Engineer: The target is a Streptomyces type II toxin-antitoxin system RelE/ParE family toxin.

Target sequence: MRYTLIWANDTARKLRELRQRDGNAVKPFHDAINGLVRDPRPSAAVRMGGTTSYRLHIGKYRALYEISDSKVSVTVLMIGNTPVR

Starting minibinder: MERMIVRVKELSREDFEDLFLLFIFRLGVRNPRIARAAYEFLYDRIFKGGLEEFDFNEGYEEFRRRQ

A model of the two together, with the target as the first chain:
């Protein structure tokens, strides 16, 4: 099953800017996001407890995204460099 | 964006902080005073409101309306 990838909240532009500045670190992160179209719940993703949203963390970058199985879509909600404890 | 229903008892501290960051990300806020107000709004609604569930999008629109 292939999901449609939706970039909300200007996240596509944000990711392009990050690739320009830190392309080597961002590439595997970008690839992991694109992989959500074929596997929206990969082992690297952690469900945010109490929600339908997921956190995907690759290197120093993370994405918050939401899955709609009824629309067969994955929506990227936020991209950032978040502190790990 | 679909409705995001937050189940308060299942929310970790990291999850709360990610919800706050999403809130700020959508607002596009860089003003520290507004960011602090958003944090307090979310904290109060999620932890002090006595609710078992919090509708993120409704909370976001309520906060935005107040600003």

Analyst: All structures and outcomes here are computed predictions about the binding interface, not measurements.

Engineer: The first candidate is E2Q+D15E. Binder E2 sits near the target's like-charged E66. D15, in helix 1, touches target M48, hydrogen-bonds to the G49 backbone and salt-bridges to R55. Can I order this without worrying about losing binding?

Analyst: No, binding likely drops, and no reliable pose emerges. Glutamate may be too long for aspartate's contacts, but either replacement could be responsible.

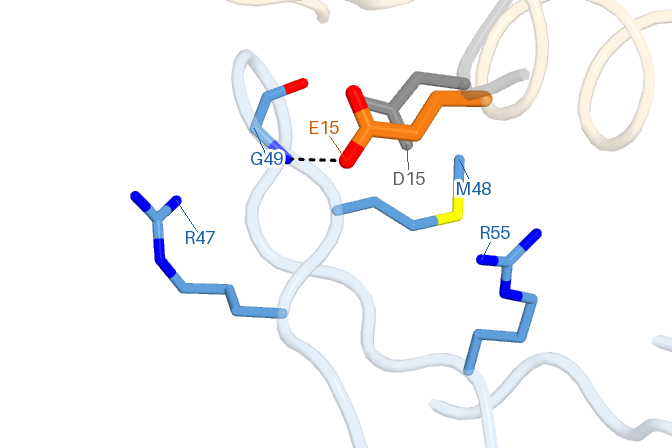
D15E, with the old side chain gray, the new one orange, and target R47, M48, G49 and R55 blue. Throughout, dashed lines are the polar contacts of just the one model drawn; some don't hold up in repeat predictions, and the text doesn't count them.

Engineer: Binder F25, in helix 1, rests against target N9, T11 and M78. How does F25T affect the favourability of binding?

Analyst: It is predicted to be about the same. Threonine only grazes target N9, L77 and M78, and binder E10 stops packing against target G50. The ring seems dispensable here, but the baseline stays.

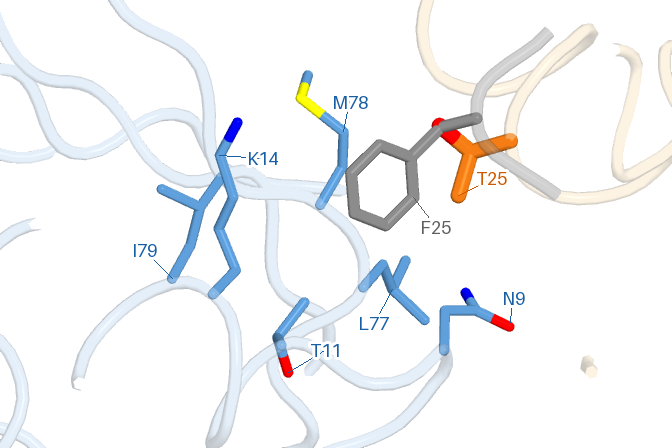
F25T beside target N9, T11, L77 and M78.

Engineer: Binder D18, also in helix 1, salt-bridges to target R55 and R62. Is binding up, down or flat after D18W?

Analyst: Roughly flat in the prediction, so the baseline stands. Tryptophan lies against target R55, R62, L64, G80 and P83, and the pose shifts. The added packing may offset the lost salt bridges.

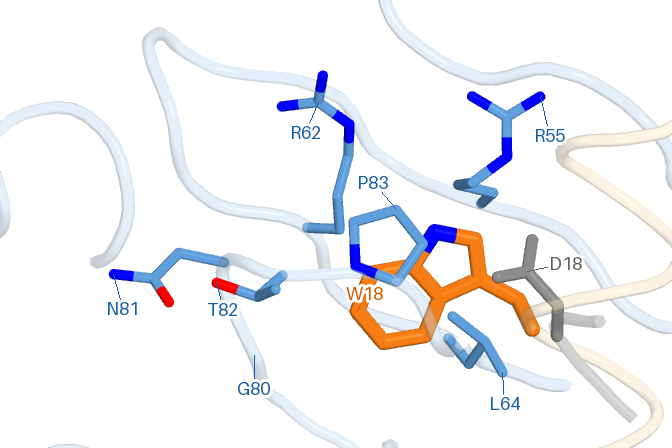
D18W among target R55, R62, L64, G80 and P83.

Engineer: Does D15Q compromise binding, given that binder D15 contacts target M48, G49 and R55?

Analyst: Yes, predicted binding weakens, and the binder's placement becomes uncertain. Glutamine is longer and uncharged. Together with the glutamate candidate, this suggests that a short acid suits the position.

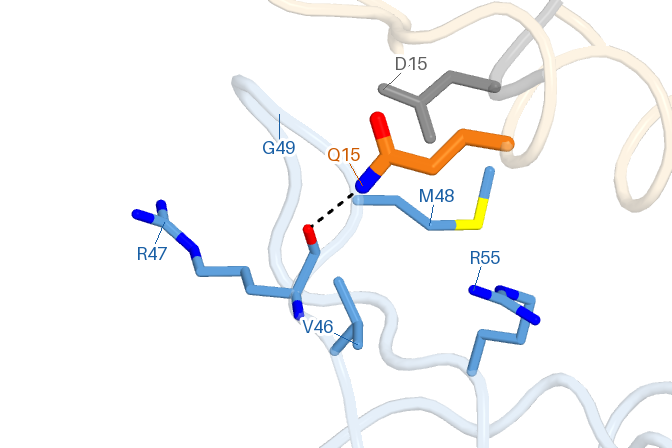
D15Q near target M48, G49 and R55.

Engineer: D18Y replaces the binder aspartate paired with target R55 and R62. Can I order it without losing binding?

Analyst: Yes, binding should improve, and this becomes the baseline. Tyrosine packs against target R55, R62 and L64, while binder V6 and L11 reach target T51 and M48, respectively. Aromatic rings can lie favourably against arginine, though the contacts don't settle why tyrosine outdoes tryptophan.

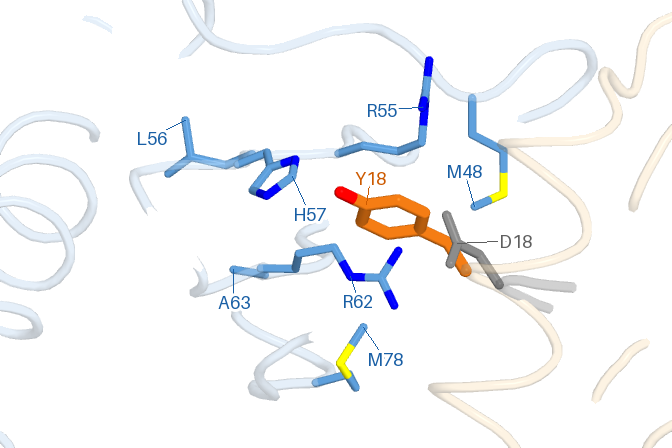
D18Y with target M48, R55, R62 and M78.

Engineer: Binder I24, in helix 1, has no consistent target contact. What does I24L do to the favourability of binding?

Analyst: It is predicted to go down, with no dependable pose. The contacts don't explain this; the different branching may disturb the binder's own packing.

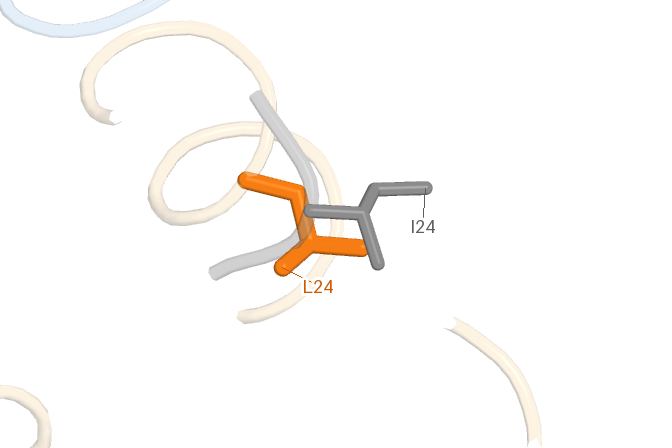
I24L overlaid on the baseline pose, with no target residue close enough to draw.

Engineer: In helix 1, binder L21 touches target M78, and F25 now touches target N9, T11, K14, M78 and I79. Up, down or flat after L21Q+F25R?

Analyst: Sharply down, by the prediction, with no clear docking arrangement. Losing hydrophobic cover over target M78 may contribute, but this candidate can't separate the replacements.

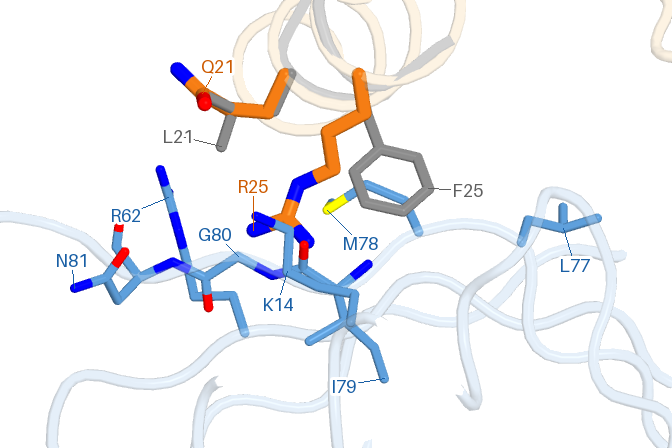
L21Q+F25R overlaid on the baseline pose, near target K14, L77, M78 and I79.

Engineer: Does F25R alone, removing that ring from the same target patch, compromise binding?

Analyst: Yes, modelled binding is far worse, and the pose is again unresolved. Arginine is poorly tolerated in this baseline even with binder L21 intact, perhaps because it brings positive charge near target K14.

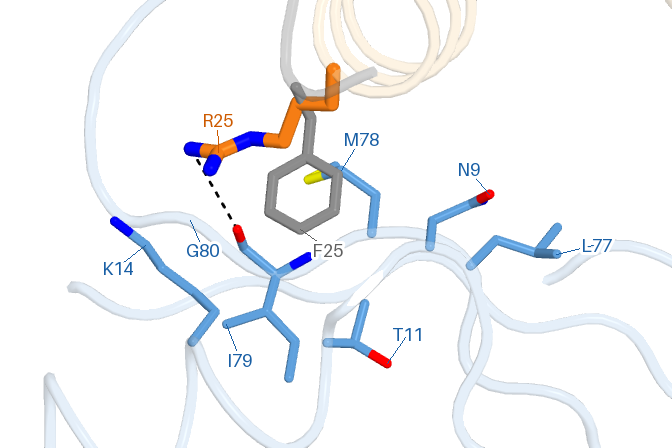
F25R beside target N9, T11, K14, M78 and I79.

Engineer: Binder E2, in a loop, now salt-bridges to target K71, and F25 still covers the patch around target M78. Can I order E2K+F25R without sacrificing binding?

Analyst: Yes, binding should improve, and both join Y18 in the baseline. K2 hydrogen-bonds to target T52 and salt-bridges to E66. R25 hydrogen-bonds to the target's L77 backbone and touches M78. The pose shifts, moving binder R7's backbone hydrogen bond from target G50 to G49.

Only E2K separates this from the previous candidate, so lysine may anchor a pose that accommodates R25. Its effect without R25 is unknown.

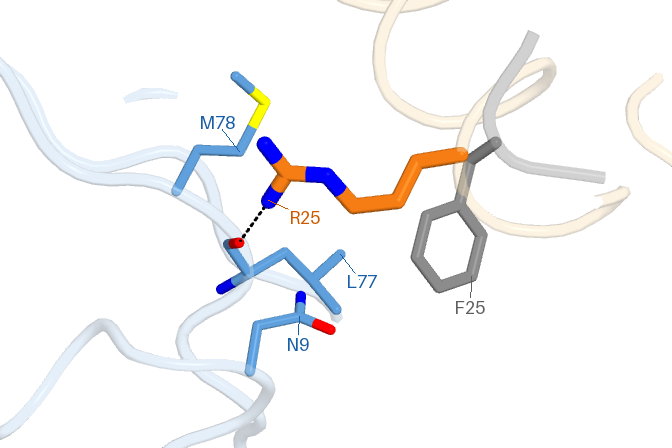
F25R with the old binder overlaid on the new pose, beside target N9, L77 and M78.

Engineer: Binder E14, in helix 1, forms a salt bridge with target R62. How does E14K affect the favourability of binding?

Analyst: It is essentially unaffected in the prediction, and E14 stays. Lysine finds no lasting target contact, which suggests that this bridge contributes little.

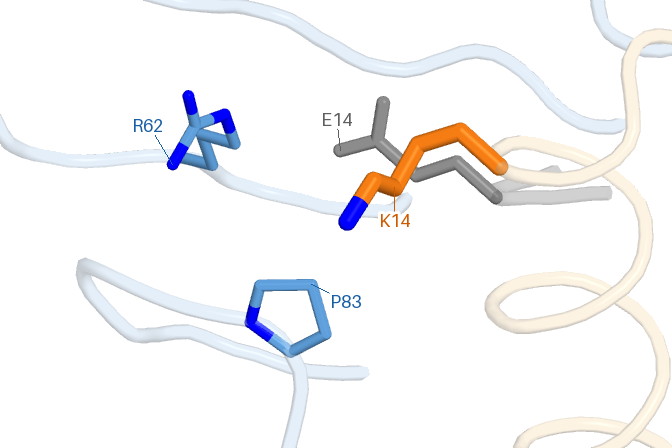
E14K near target R62 and P83.

Engineer: Binder Y18 now lies against target M48, R62 and L64 and hydrogen-bonds to R62. Up, down or flat after Y18Q?

Analyst: Far down in predicted binding, with no trustworthy pose. Glutamine offers the target's arginines neither an aromatic face nor a negative charge, which may explain the loss.

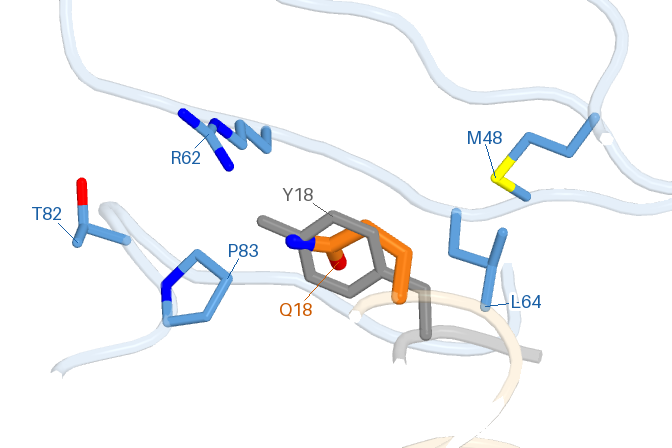
Y18Q beside target M48, R62 and L64.

Engineer: Binder L19, in helix 1, leans on target M48. Does L19H compromise binding relative to the baseline?

Analyst: Yes, a large loss is predicted, and the binder can't be placed reliably. Polar histidine is probably a poor substitute for leucine against a hydrophobic methionine.

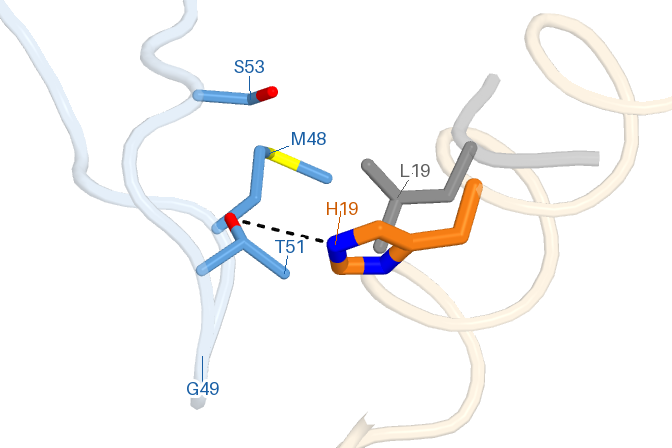
L19H with target M48, G49, T51 and S53.

Engineer: Binder K2 engages target T52 and E66, while R7, in the strand, hydrogen-bonds backbone to backbone with target G49. Is K2Y+R7E safe to order?

Analyst: No, binding likely drops steeply, and no convincing pose appears. Tyrosine cannot keep the salt bridge. Glutamate could keep a backbone bond, but it reverses the charge. Either replacement, or both, could matter.

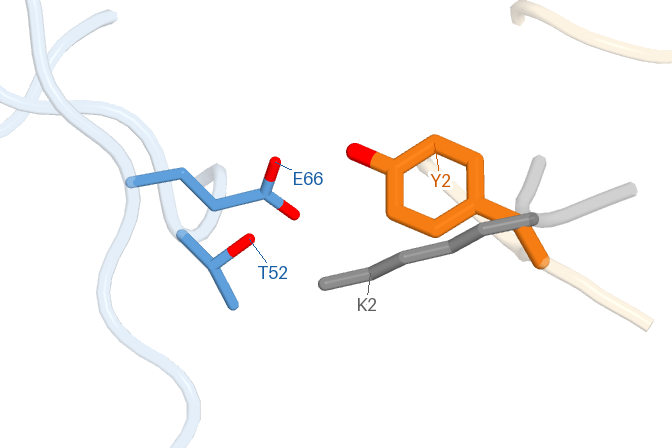
K2Y overlaid on the baseline pose, beside target T52 and E66.

Engineer: Binder L19 and L21 touch target M48 and M78, respectively. How favourable is binding after L19A+L21R?

Analyst: Much less favourable, as computed, with the pose left uncertain. Shrinking one leucine and charging the other plausibly spoils the methionine packing, though their shares are unknown.

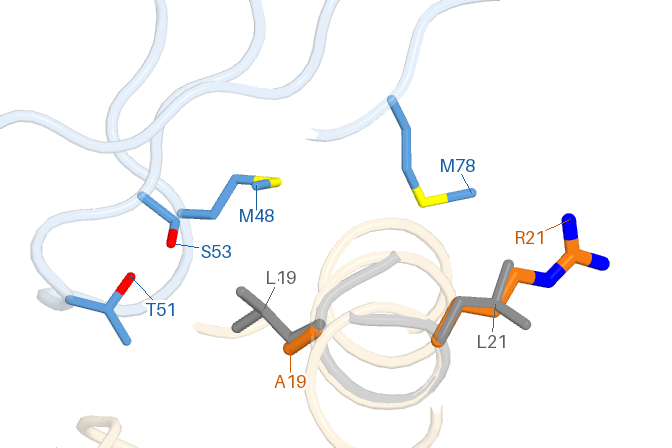
L19A+L21R overlaid on the baseline pose, near target M48, T51, S53 and M78.

Engineer: Binder N57, in helix 3, makes no persistent contact with the target. Up, down or flat after N57D?

Analyst: Predicted to be far down, without a credible pose. The interface contacts offer no explanation, although the new charge might unsettle the binder's fold.

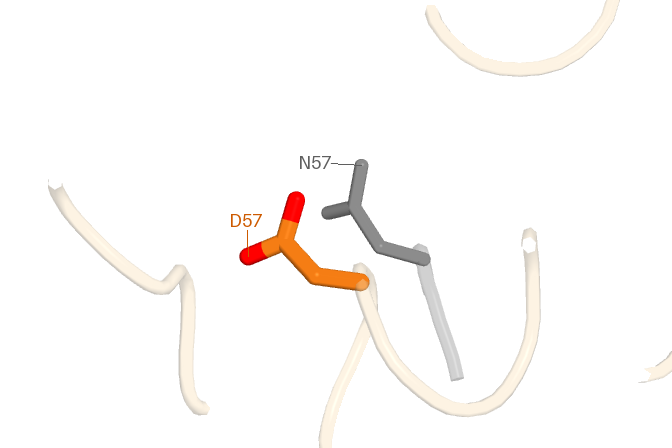
N57D overlaid on the baseline pose, with no target residue near enough to show.

Engineer: Y18D restores the binder's aspartate, giving up tyrosine's contacts with target M48, R62 and L64. Does that compromise binding?

Analyst: No, it is a large predicted improvement and becomes the baseline. D18 salt-bridges to target R55 and R62 while still touching M48 and L64. Binder E14 gains a salt bridge to target R55, and binder R25 gains one to target D10.

Tyrosine is preferred in the starting background, but aspartate is preferred alongside K2 and R25. The shifted pose may let these charges pair more effectively.

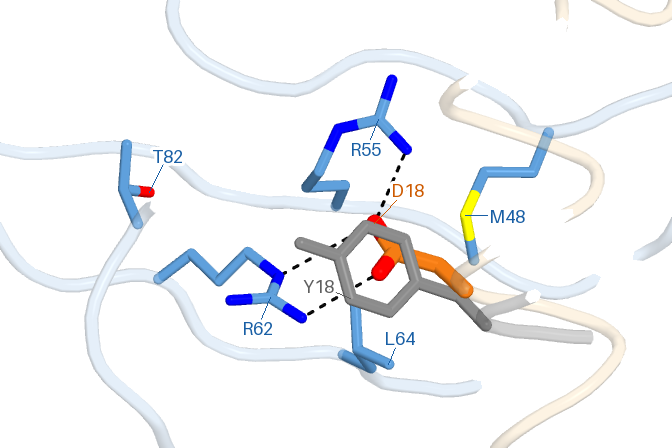
Y18D among target M48, R55, R62 and L64.

Engineer: Which design is best overall?

Analyst: This last one, which differs from the start only by E2K+F25R. Its predicted binding is far better, and its interface is modelled with confidence.

Final sequence: MKRMIVRVKELSREDFEDLFLLFIRRLGVRNPRIARAAYEFLYDRIFKGGLEEFDFNEGYEEFRRRQ

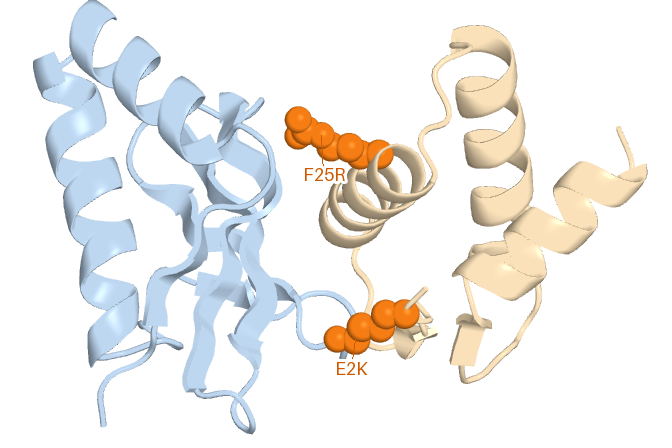
The final complex, with the target pale blue, the binder pale orange and the E2K+F25R side chains as orange spheres.

Engineer: What does this target want from a binder?

Analyst: The predictions favor a helix combining short acids with hydrophobic side chains. Binder D15 pairs with target R55 and the G49 backbone, and D18 pairs with target R55 and R62. Binder L19 covers target M48, L21 meets target M78, and L22, never replaced here, lies against target L64, L77 and M78.

They also favor positive charges on either side, introduced together: binder K2 at target E66 and T52, and binder R25 at target D10 and M78. Binder R7's backbone, with E10 and L11, holds the target's loop at G49, while binder position 14 tolerates a charge reversal in the background tried.

They disfavor glutamine at binder positions 15 and 18, histidine at 19, and R25 without K2. Shrinking L19 or making L21 polar looks risky, though that evidence comes from combined replacements. Binder I24 and N57 are best kept despite lacking steady target contacts. After a pose shift, earlier choices deserve another look, since the preferred side chain can change, as it does at position 18.